# Design review: a nanobody against an McjB C-terminal domain-containing protein

The target is a microcin J25-processing protein McjB C-terminal domain-containing protein from Alphaproteobacteria, possibly represented here by a single domain. The site is mostly loops with some helical surface, mixing charged and small nonpolar side chains.

Target sequence: MVPPDPDRDALAWREIDGQLIFLDLAADRYFRLGRDQNHTFLDMVARSGRERWRQPPDFPRPLNWAPPTRTSQAIEFGAFSLSEIAHSLWTQRRVERRIATSGFHSVLSETRQLLARRDRPRSDSAIADRIVRSFEHARILRTAANRCLPRSIALAVRLAARGAPVNVVIAVKLAPFAAHCWAQADDVVLNDSVEEVQRYTPLLVL

Starting nanobody: DVQLQASGGGSVQAGGSLRLSCVASQNLRNFFSLGWYRQVPGSQRERVALINSVGTYYAGSVEGRFTISRDNAKNSIYLQMNNLKPEDSAVYYCRASNYFTYWGQGTQVTVSS

Numbering is sequential along each chain and follows no antibody scheme. All structures and outcomes here are computational predictions, and real binding may differ.

Initially, binder Ser33, Arg95 and Ser97 converge on target Asp186, while binder Phe32 and Val54 meet target Arg70. In CDR3, Tyr99 lies against the target helix around Ala128, and Phe100 against the loops carrying target Arg122 and Gly163.

## 1. Ser97 to Lys and Phe100 to Tyr

Changing Ser97 to Lys and Phe100 to Tyr is predicted to destabilize the complex severely. Ser97 originally hydrogen-bonds to target Asp186, but the variant has no reliable pose. Lysine may be too long despite its complementary charge, or the tyrosine hydroxyl may crowd the target loops.

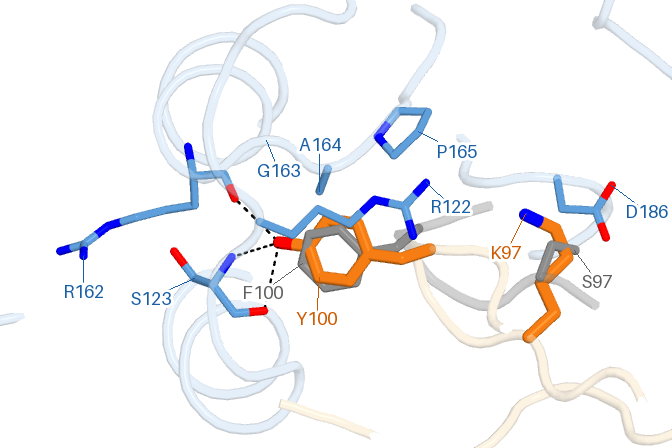
Ser97 to Lys and Phe100 to Tyr are shown near target Arg122, Gly163 and Asp186, with old side chains gray, new ones orange and target residues blue. Dashes in these pictures mark polar contacts in a single prediction; the text follows the consensus of the predictions, so the two can differ.

## 2. Tyr99 to Phe and Phe100 to Trp

With Tyr99 to Phe and Phe100 to Trp, predicted affinity decreases sharply. The first replacement removes the hydroxyl available to bond with target Asp129, and the second enlarges a ring resting against target Gly163 and Ala164. Either could explain why the binder's placement becomes uncertain.

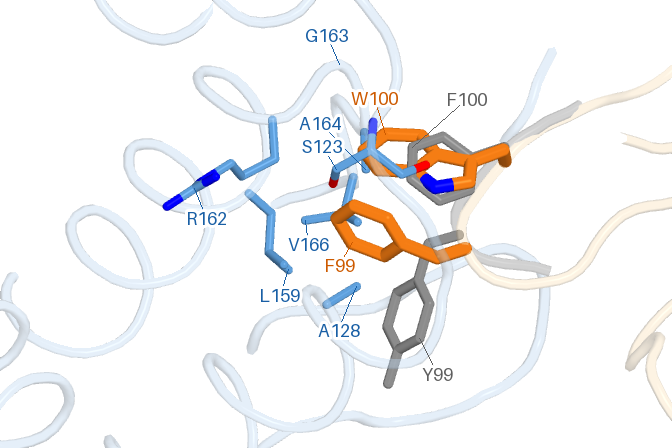
Tyr99 to Phe and Phe100 to Trp are overlaid on the earlier pose near target Ala128, Gly163 and Ala164.

## 3. Ser33 to Lys and Phe100 to Tyr

Pairing Ser33 to Lys with Phe100 to Tyr is expected to hurt greatly. No dependable arrangement emerges, perhaps because lysine cannot reproduce serine's close hydrogen bond to target Asp186. Tyr100, shared with the first variant, is also suspect.

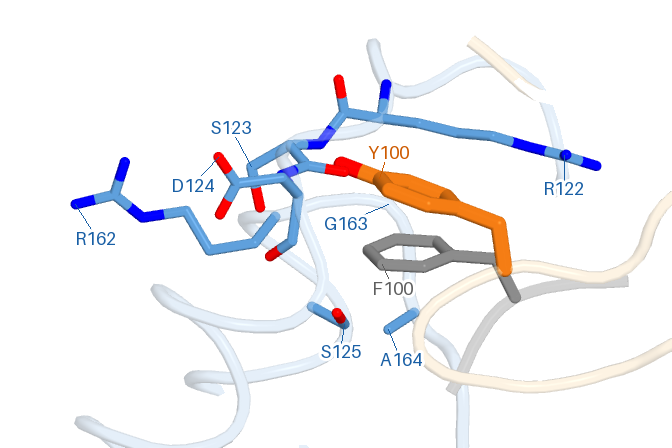
Phe100 to Tyr is overlaid on the earlier pose beside target Arg122, Ser123 and Gly163.

## 4. Phe32 to Tyr and Val54 to Gly

The modelled interface deteriorates badly with Phe32 to Tyr and Val54 to Gly. Phe32 normally covers target Ala185 and Val188, and Val54 touches target Thr69 and Arg70. The new pose is unresolved, but a hydroxyl may suit the nonpolar patch poorly, and glycine may loosen CDR2.

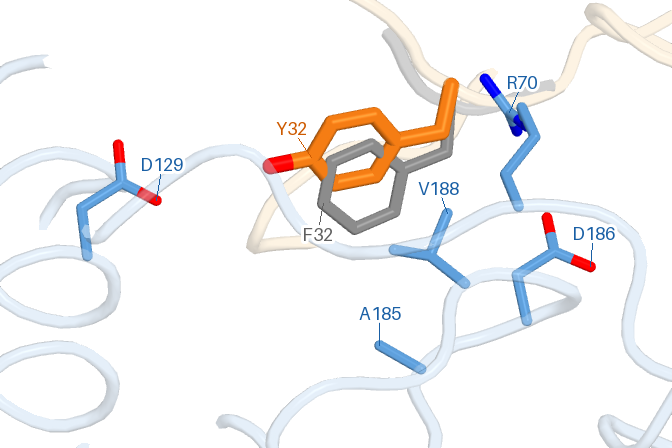
Phe32 to Tyr is superimposed on the earlier pose near target Arg70, Ala185 and Val188.

## 5. Asn98 to Asp and Tyr99 to Ile

Together, Asn98 to Asp and Tyr99 to Ile strongly destabilize the predicted complex. Asn98 only grazes the target, whereas Tyr99 spans target Ala128, Val132 and Leu190. Isoleucine may cover that surface poorly, or the added acid may repel target aspartates; no trustworthy pose distinguishes these possibilities.

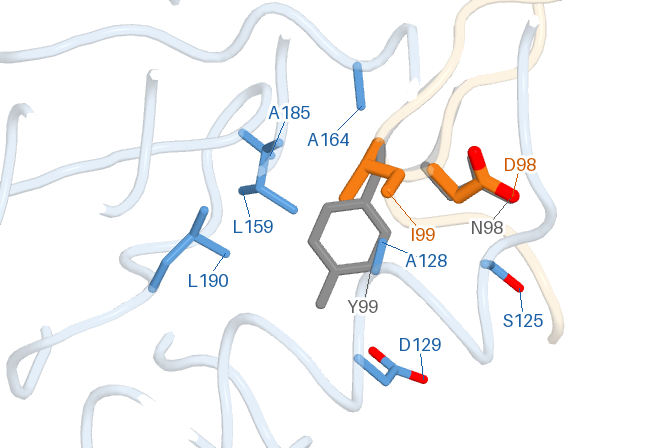
Asn98 to Asp and Tyr99 to Ile are laid onto the earlier pose near target Ser125, Asp129 and Leu190.

## 6. Tyr99 to Gln and Thr101 to Gln

Predicted affinity decreases steeply with Tyr99 to Gln and Thr101 to Gln, and the docking becomes uncertain. Thr101 bonds to target Arg122 through its backbone, which glutamine retains, so losing the aromatic ring against the target helix seems the likelier cause.

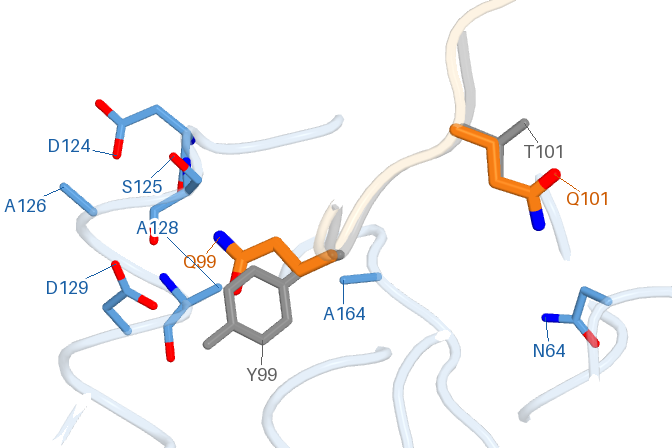
Tyr99 to Gln and Thr101 to Gln are overlaid on the earlier pose near target Asn64, Ala128 and Asp129.

## 7. Phe32 to Leu and Arg95 to His

This variant carries Phe32 to Leu and Arg95 to His and is expected to hurt severely. Its contacts cannot be assigned. Histidine, short and mostly neutral, probably cannot maintain the salt bridge to target Asp186, while leucine offers less surface to target Ala185 and Val188.

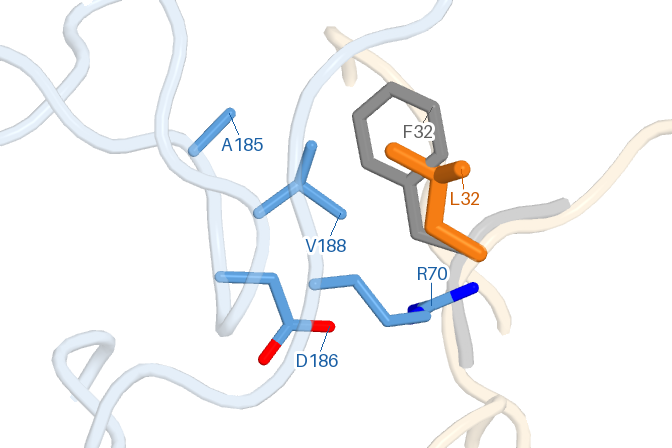
Phe32 to Leu is laid onto the earlier pose beside target Arg70, Ala185 and Val188.

## 8. Tyr57 to His and Thr101 to Glu

After Tyr57 to His and Thr101 to Glu, the modelled interface deteriorates greatly, leaving no convincing pose. The old contacts explain little: Tyr57 merely brushes target Thr69, and Thr101 uses its backbone to reach target Arg122. Negative charge at binder position 101 may be unwelcome.

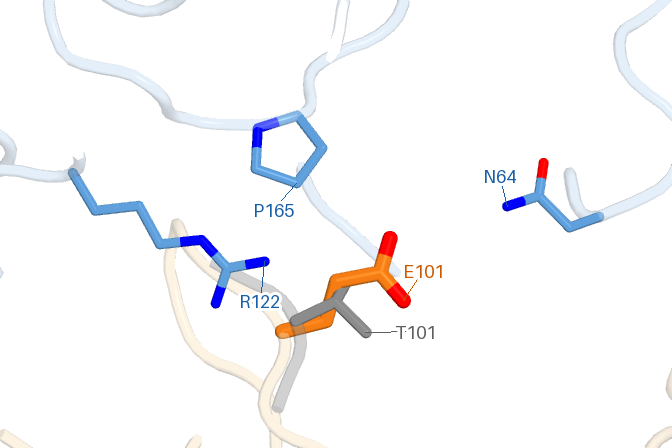
Thr101 to Glu is shown with target Asn64, Arg122 and Pro165.

## 9. Ser53 to Glu and Thr101 to Leu

With Ser53 to Glu and Thr101 to Leu, predicted affinity increases. Serine hardly reaches target Arg70, but the longer, negative glutamate lies against it and forms a salt bridge. Leu101 keeps the backbone bond to target Arg122 and adds packing against target Asn64. Either may supply the gain, and both enter the working design.

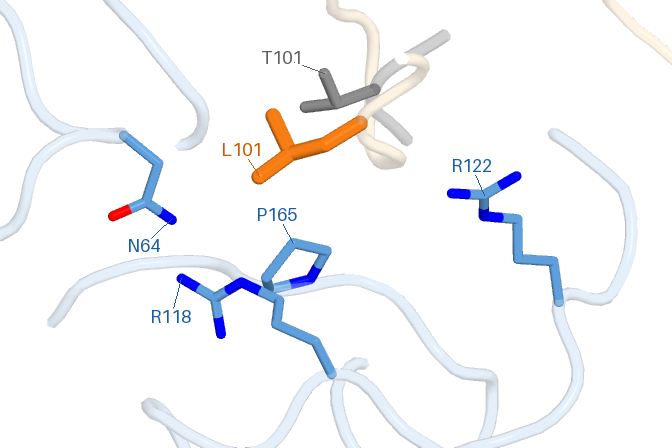
Thr101 to Leu is shown with target Asn64, Arg118, Arg122 and Pro165.

## 10. Tyr99 to Trp and Tyr102 to Trp

Changing Tyr99 to Trp and Tyr102 to Trp is predicted to destabilize the complex greatly. In the working design, Tyr99 hydrogen-bonds to target Asp129 and Tyr102 leans on target Arg122. The variant cannot be placed reliably, suggesting that at least one larger ring fits poorly.

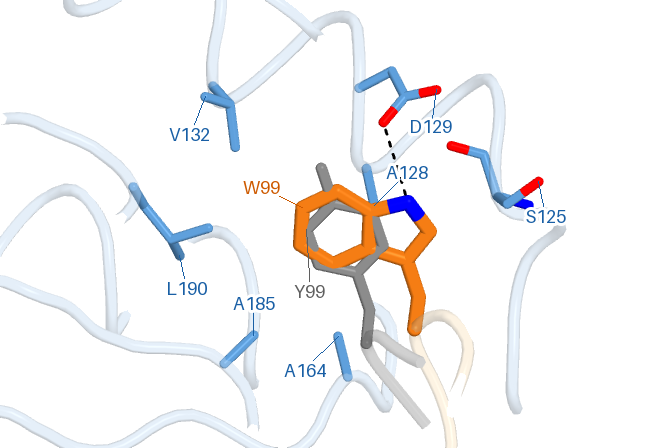
Tyr99 to Trp is shown among target Ala128, Asp129, Val132 and Leu190.

## 11. Ser33 to His and Leu101 to Thr

A large decrease in predicted affinity follows Ser33 to His and Leu101 to Thr, and the pose becomes doubtful. The reversion may cost packing against target Asn64, but threonine was compatible with the starting pose. Suspicion therefore falls on histidine's bulky ring, where serine bonds to target Asp186.

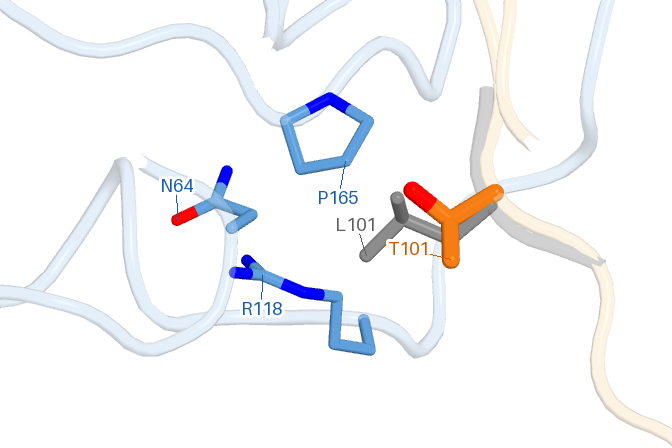
Leu101 to Thr is overlaid on the earlier pose near target Asn64, Arg118 and Pro165.

## 12. Phe100 to Leu and Tyr102 to Gly

Combining Phe100 to Leu with Tyr102 to Gly is expected to hurt badly. Both original rings rest against target Arg122, and without them no clear binding mode appears. Reduced packing and a more flexible CDR3 are plausible causes.

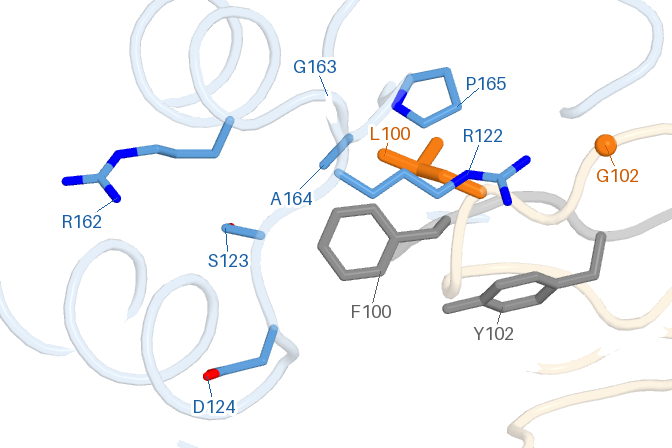
Phe100 to Leu and Tyr102 to Gly are superimposed on the earlier pose near target Arg122, Gly163 and Ala164.

## 13. Ser33 to Thr and Leu101 to Tyr

Ser33 to Thr and Leu101 to Tyr leave predicted affinity essentially unchanged. Thr33 hydrogen-bonds to target Asp187 as well as Asp186, and Tyr101 keeps its backbone bond while meeting target Pro165 and Asp186. Binder Phe32 and Tyr99 lose contact with target Ala185 and Leu190 respectively, perhaps offsetting those additions. Neither replacement is kept.

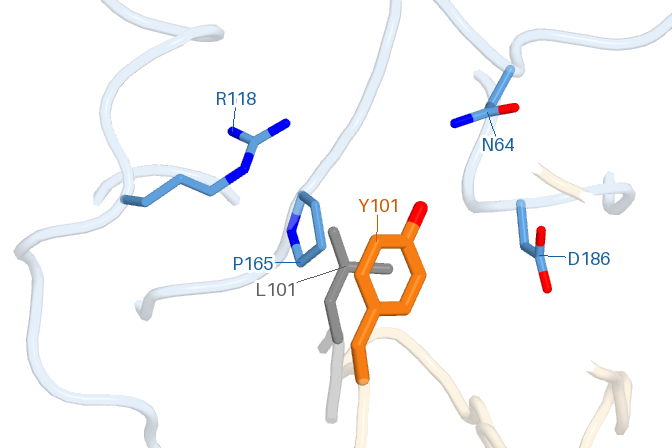
Leu101 to Tyr is shown with target Asn64, Pro165 and Asp186.

## 14. Glu53 to Gln and Tyr99 to Met

The modelled interface deteriorates sharply with Glu53 to Gln and Tyr99 to Met. Neutral glutamine cannot form the salt bridge to target Arg70, and methionine lacks tyrosine's ring and hydroxyl for the helix around target Asp129. Either loss could account for the unsettled pose.

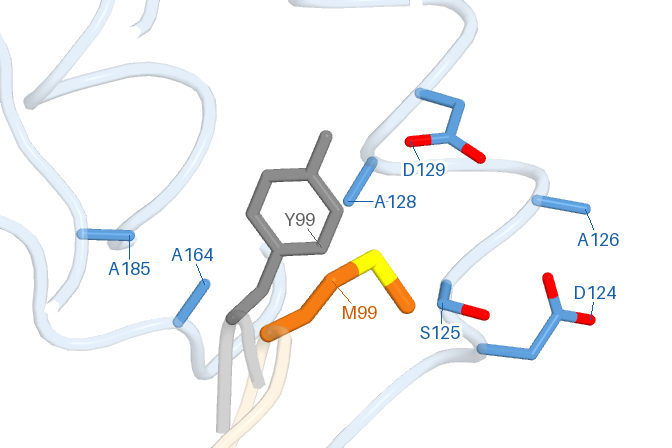
Tyr99 to Met is laid onto the earlier pose near target Ser125, Ala128 and Asp129.

## 15. Tyr57 to Phe and Ser97 to Arg

Tyr57 to Phe with Ser97 to Arg is expected to hurt. Arg97 trades serine's hydrogen bond for a salt bridge to target Asp186 and bonds to the backbone of target Pro165. However, Phe57 makes no consistent contact, Tyr99 loses target Leu190, and Leu101 loses target Asn64. Accommodating arginine may displace neighboring CDR3 residues.

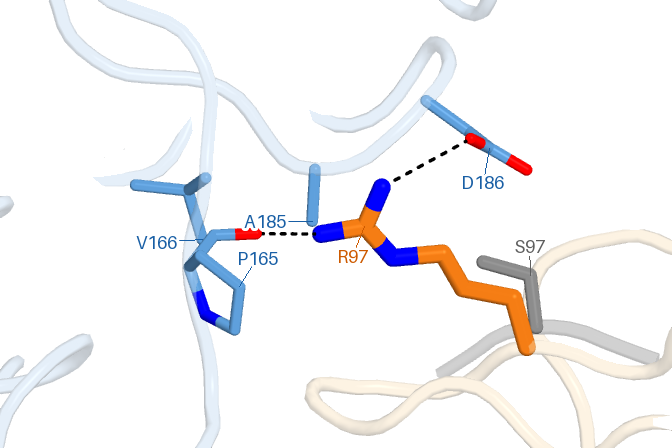
Ser97 to Arg is shown with target Pro165, Ala185 and Asp186.

## 16. Arg95 to Lys and Tyr102 to Ser

Predicted affinity holds roughly steady with Arg95 to Lys and Tyr102 to Ser. Lysine preserves the salt bridge to target Asp186, suggesting that charge matters most here. Ser102 exchanges ring packing against target Arg122 for a hydrogen bond. The working design stays as it is.

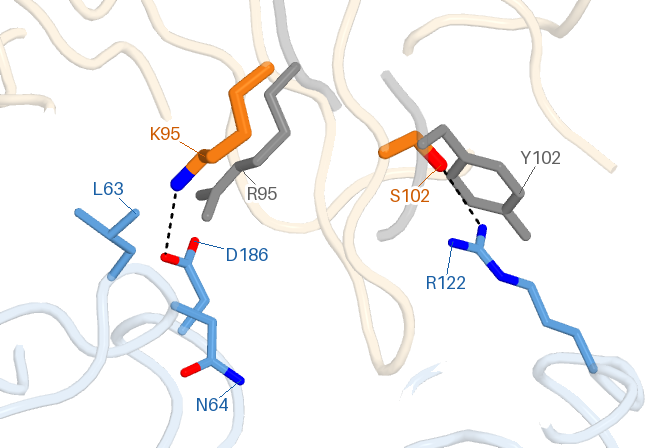
Arg95 to Lys and Tyr102 to Ser are shown near target Arg122 and Asp186.

## 17. Phe32 to Trp and Ser33 to Asn

Changing Phe32 to Trp and Ser33 to Asn is predicted to stabilize the complex. Trp32 retains the backbone bond to target Arg70 and still covers target Ala185 and Val188. Asn33, whose amide both donates and accepts hydrogen bonds, engages target Arg70 and Asp187 alongside Asp186. This network or the larger ring may outweigh some packing lost by binder Glu53, Val54 and Phe100. Both replacements join the working design.

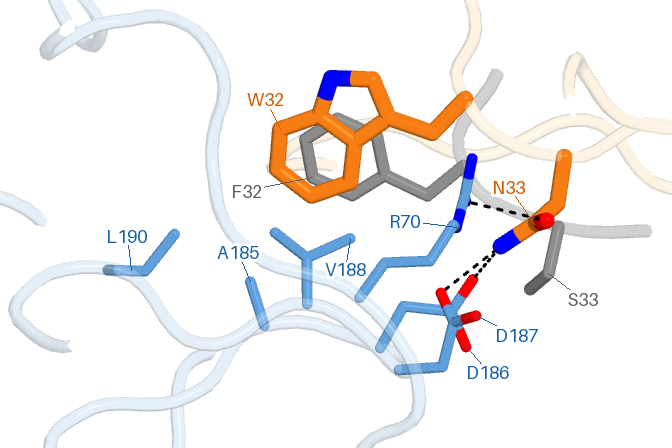
Phe32 to Trp and Ser33 to Asn are shown with target Arg70, Asp186, Asp187 and Val188.

## 18. Trp32 to Tyr and Arg95 to Tyr

With Trp32 to Tyr and Arg95 to Tyr, predicted affinity decreases greatly. Tyr32 keeps the same partners, but Tyr95 offers target Asp186 a hydrogen bond in place of a salt bridge. Binder Arg47 now pairs with that aspartate, so the placement of the charge may matter, although the smaller ring at position 32 could also contribute.

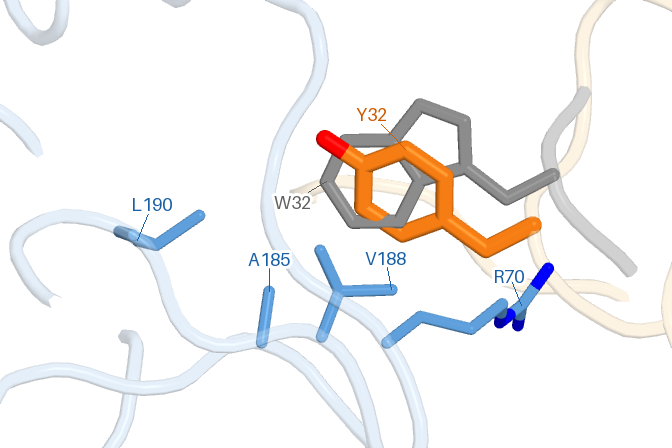
Trp32 to Tyr is shown with target Arg70, Ala185 and Val188.

## The final design and what the target wants

The best design carries Phe32 to Trp, Ser33 to Asn, Ser53 to Glu and Thr101 to Leu. Its modelled interface improves greatly over the start and is predicted with moderate confidence.

Final sequence: DVQLQASGGGSVQAGGSLRLSCVASQNLRNFWNLGWYRQVPGSQRERVALINEVGTYYAGSVEGRFTISRDNAKNSIYLQMNNLKPEDSAVYYCRASNYFLYWGQGTQVTVSS

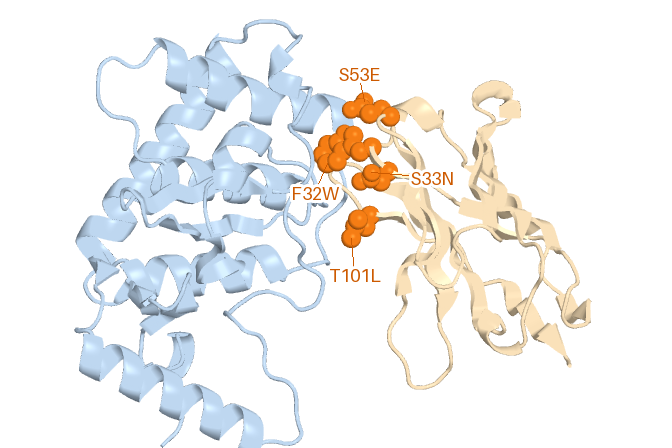
The final complex shows the target in pale blue and the binder in pale orange, with side chains that differ from the start as orange spheres.

Because replacements come in pairs, individual preferences remain inferences. Around target Asp186 and Asp187, the predictions favor compact polar binder residues, Asn33 and Ser97, with arginine or lysine at position 95. They also favor an acid at binder position 53 facing target Arg70, and tryptophan or phenylalanine at 32 over target Ala185 and Val188.

In CDR3, they favor Tyr99 against the target helix and Phe100 against the adjoining loops, since every variant altering either fares far worse. Position 101 bonds through its backbone and accommodates leucine or tyrosine, while 102 accommodates tyrosine or serine. The predictions argue against lysine or histidine at 33, long basic side chains at 97, tyrosine at 32, and removing the positive charge at 95.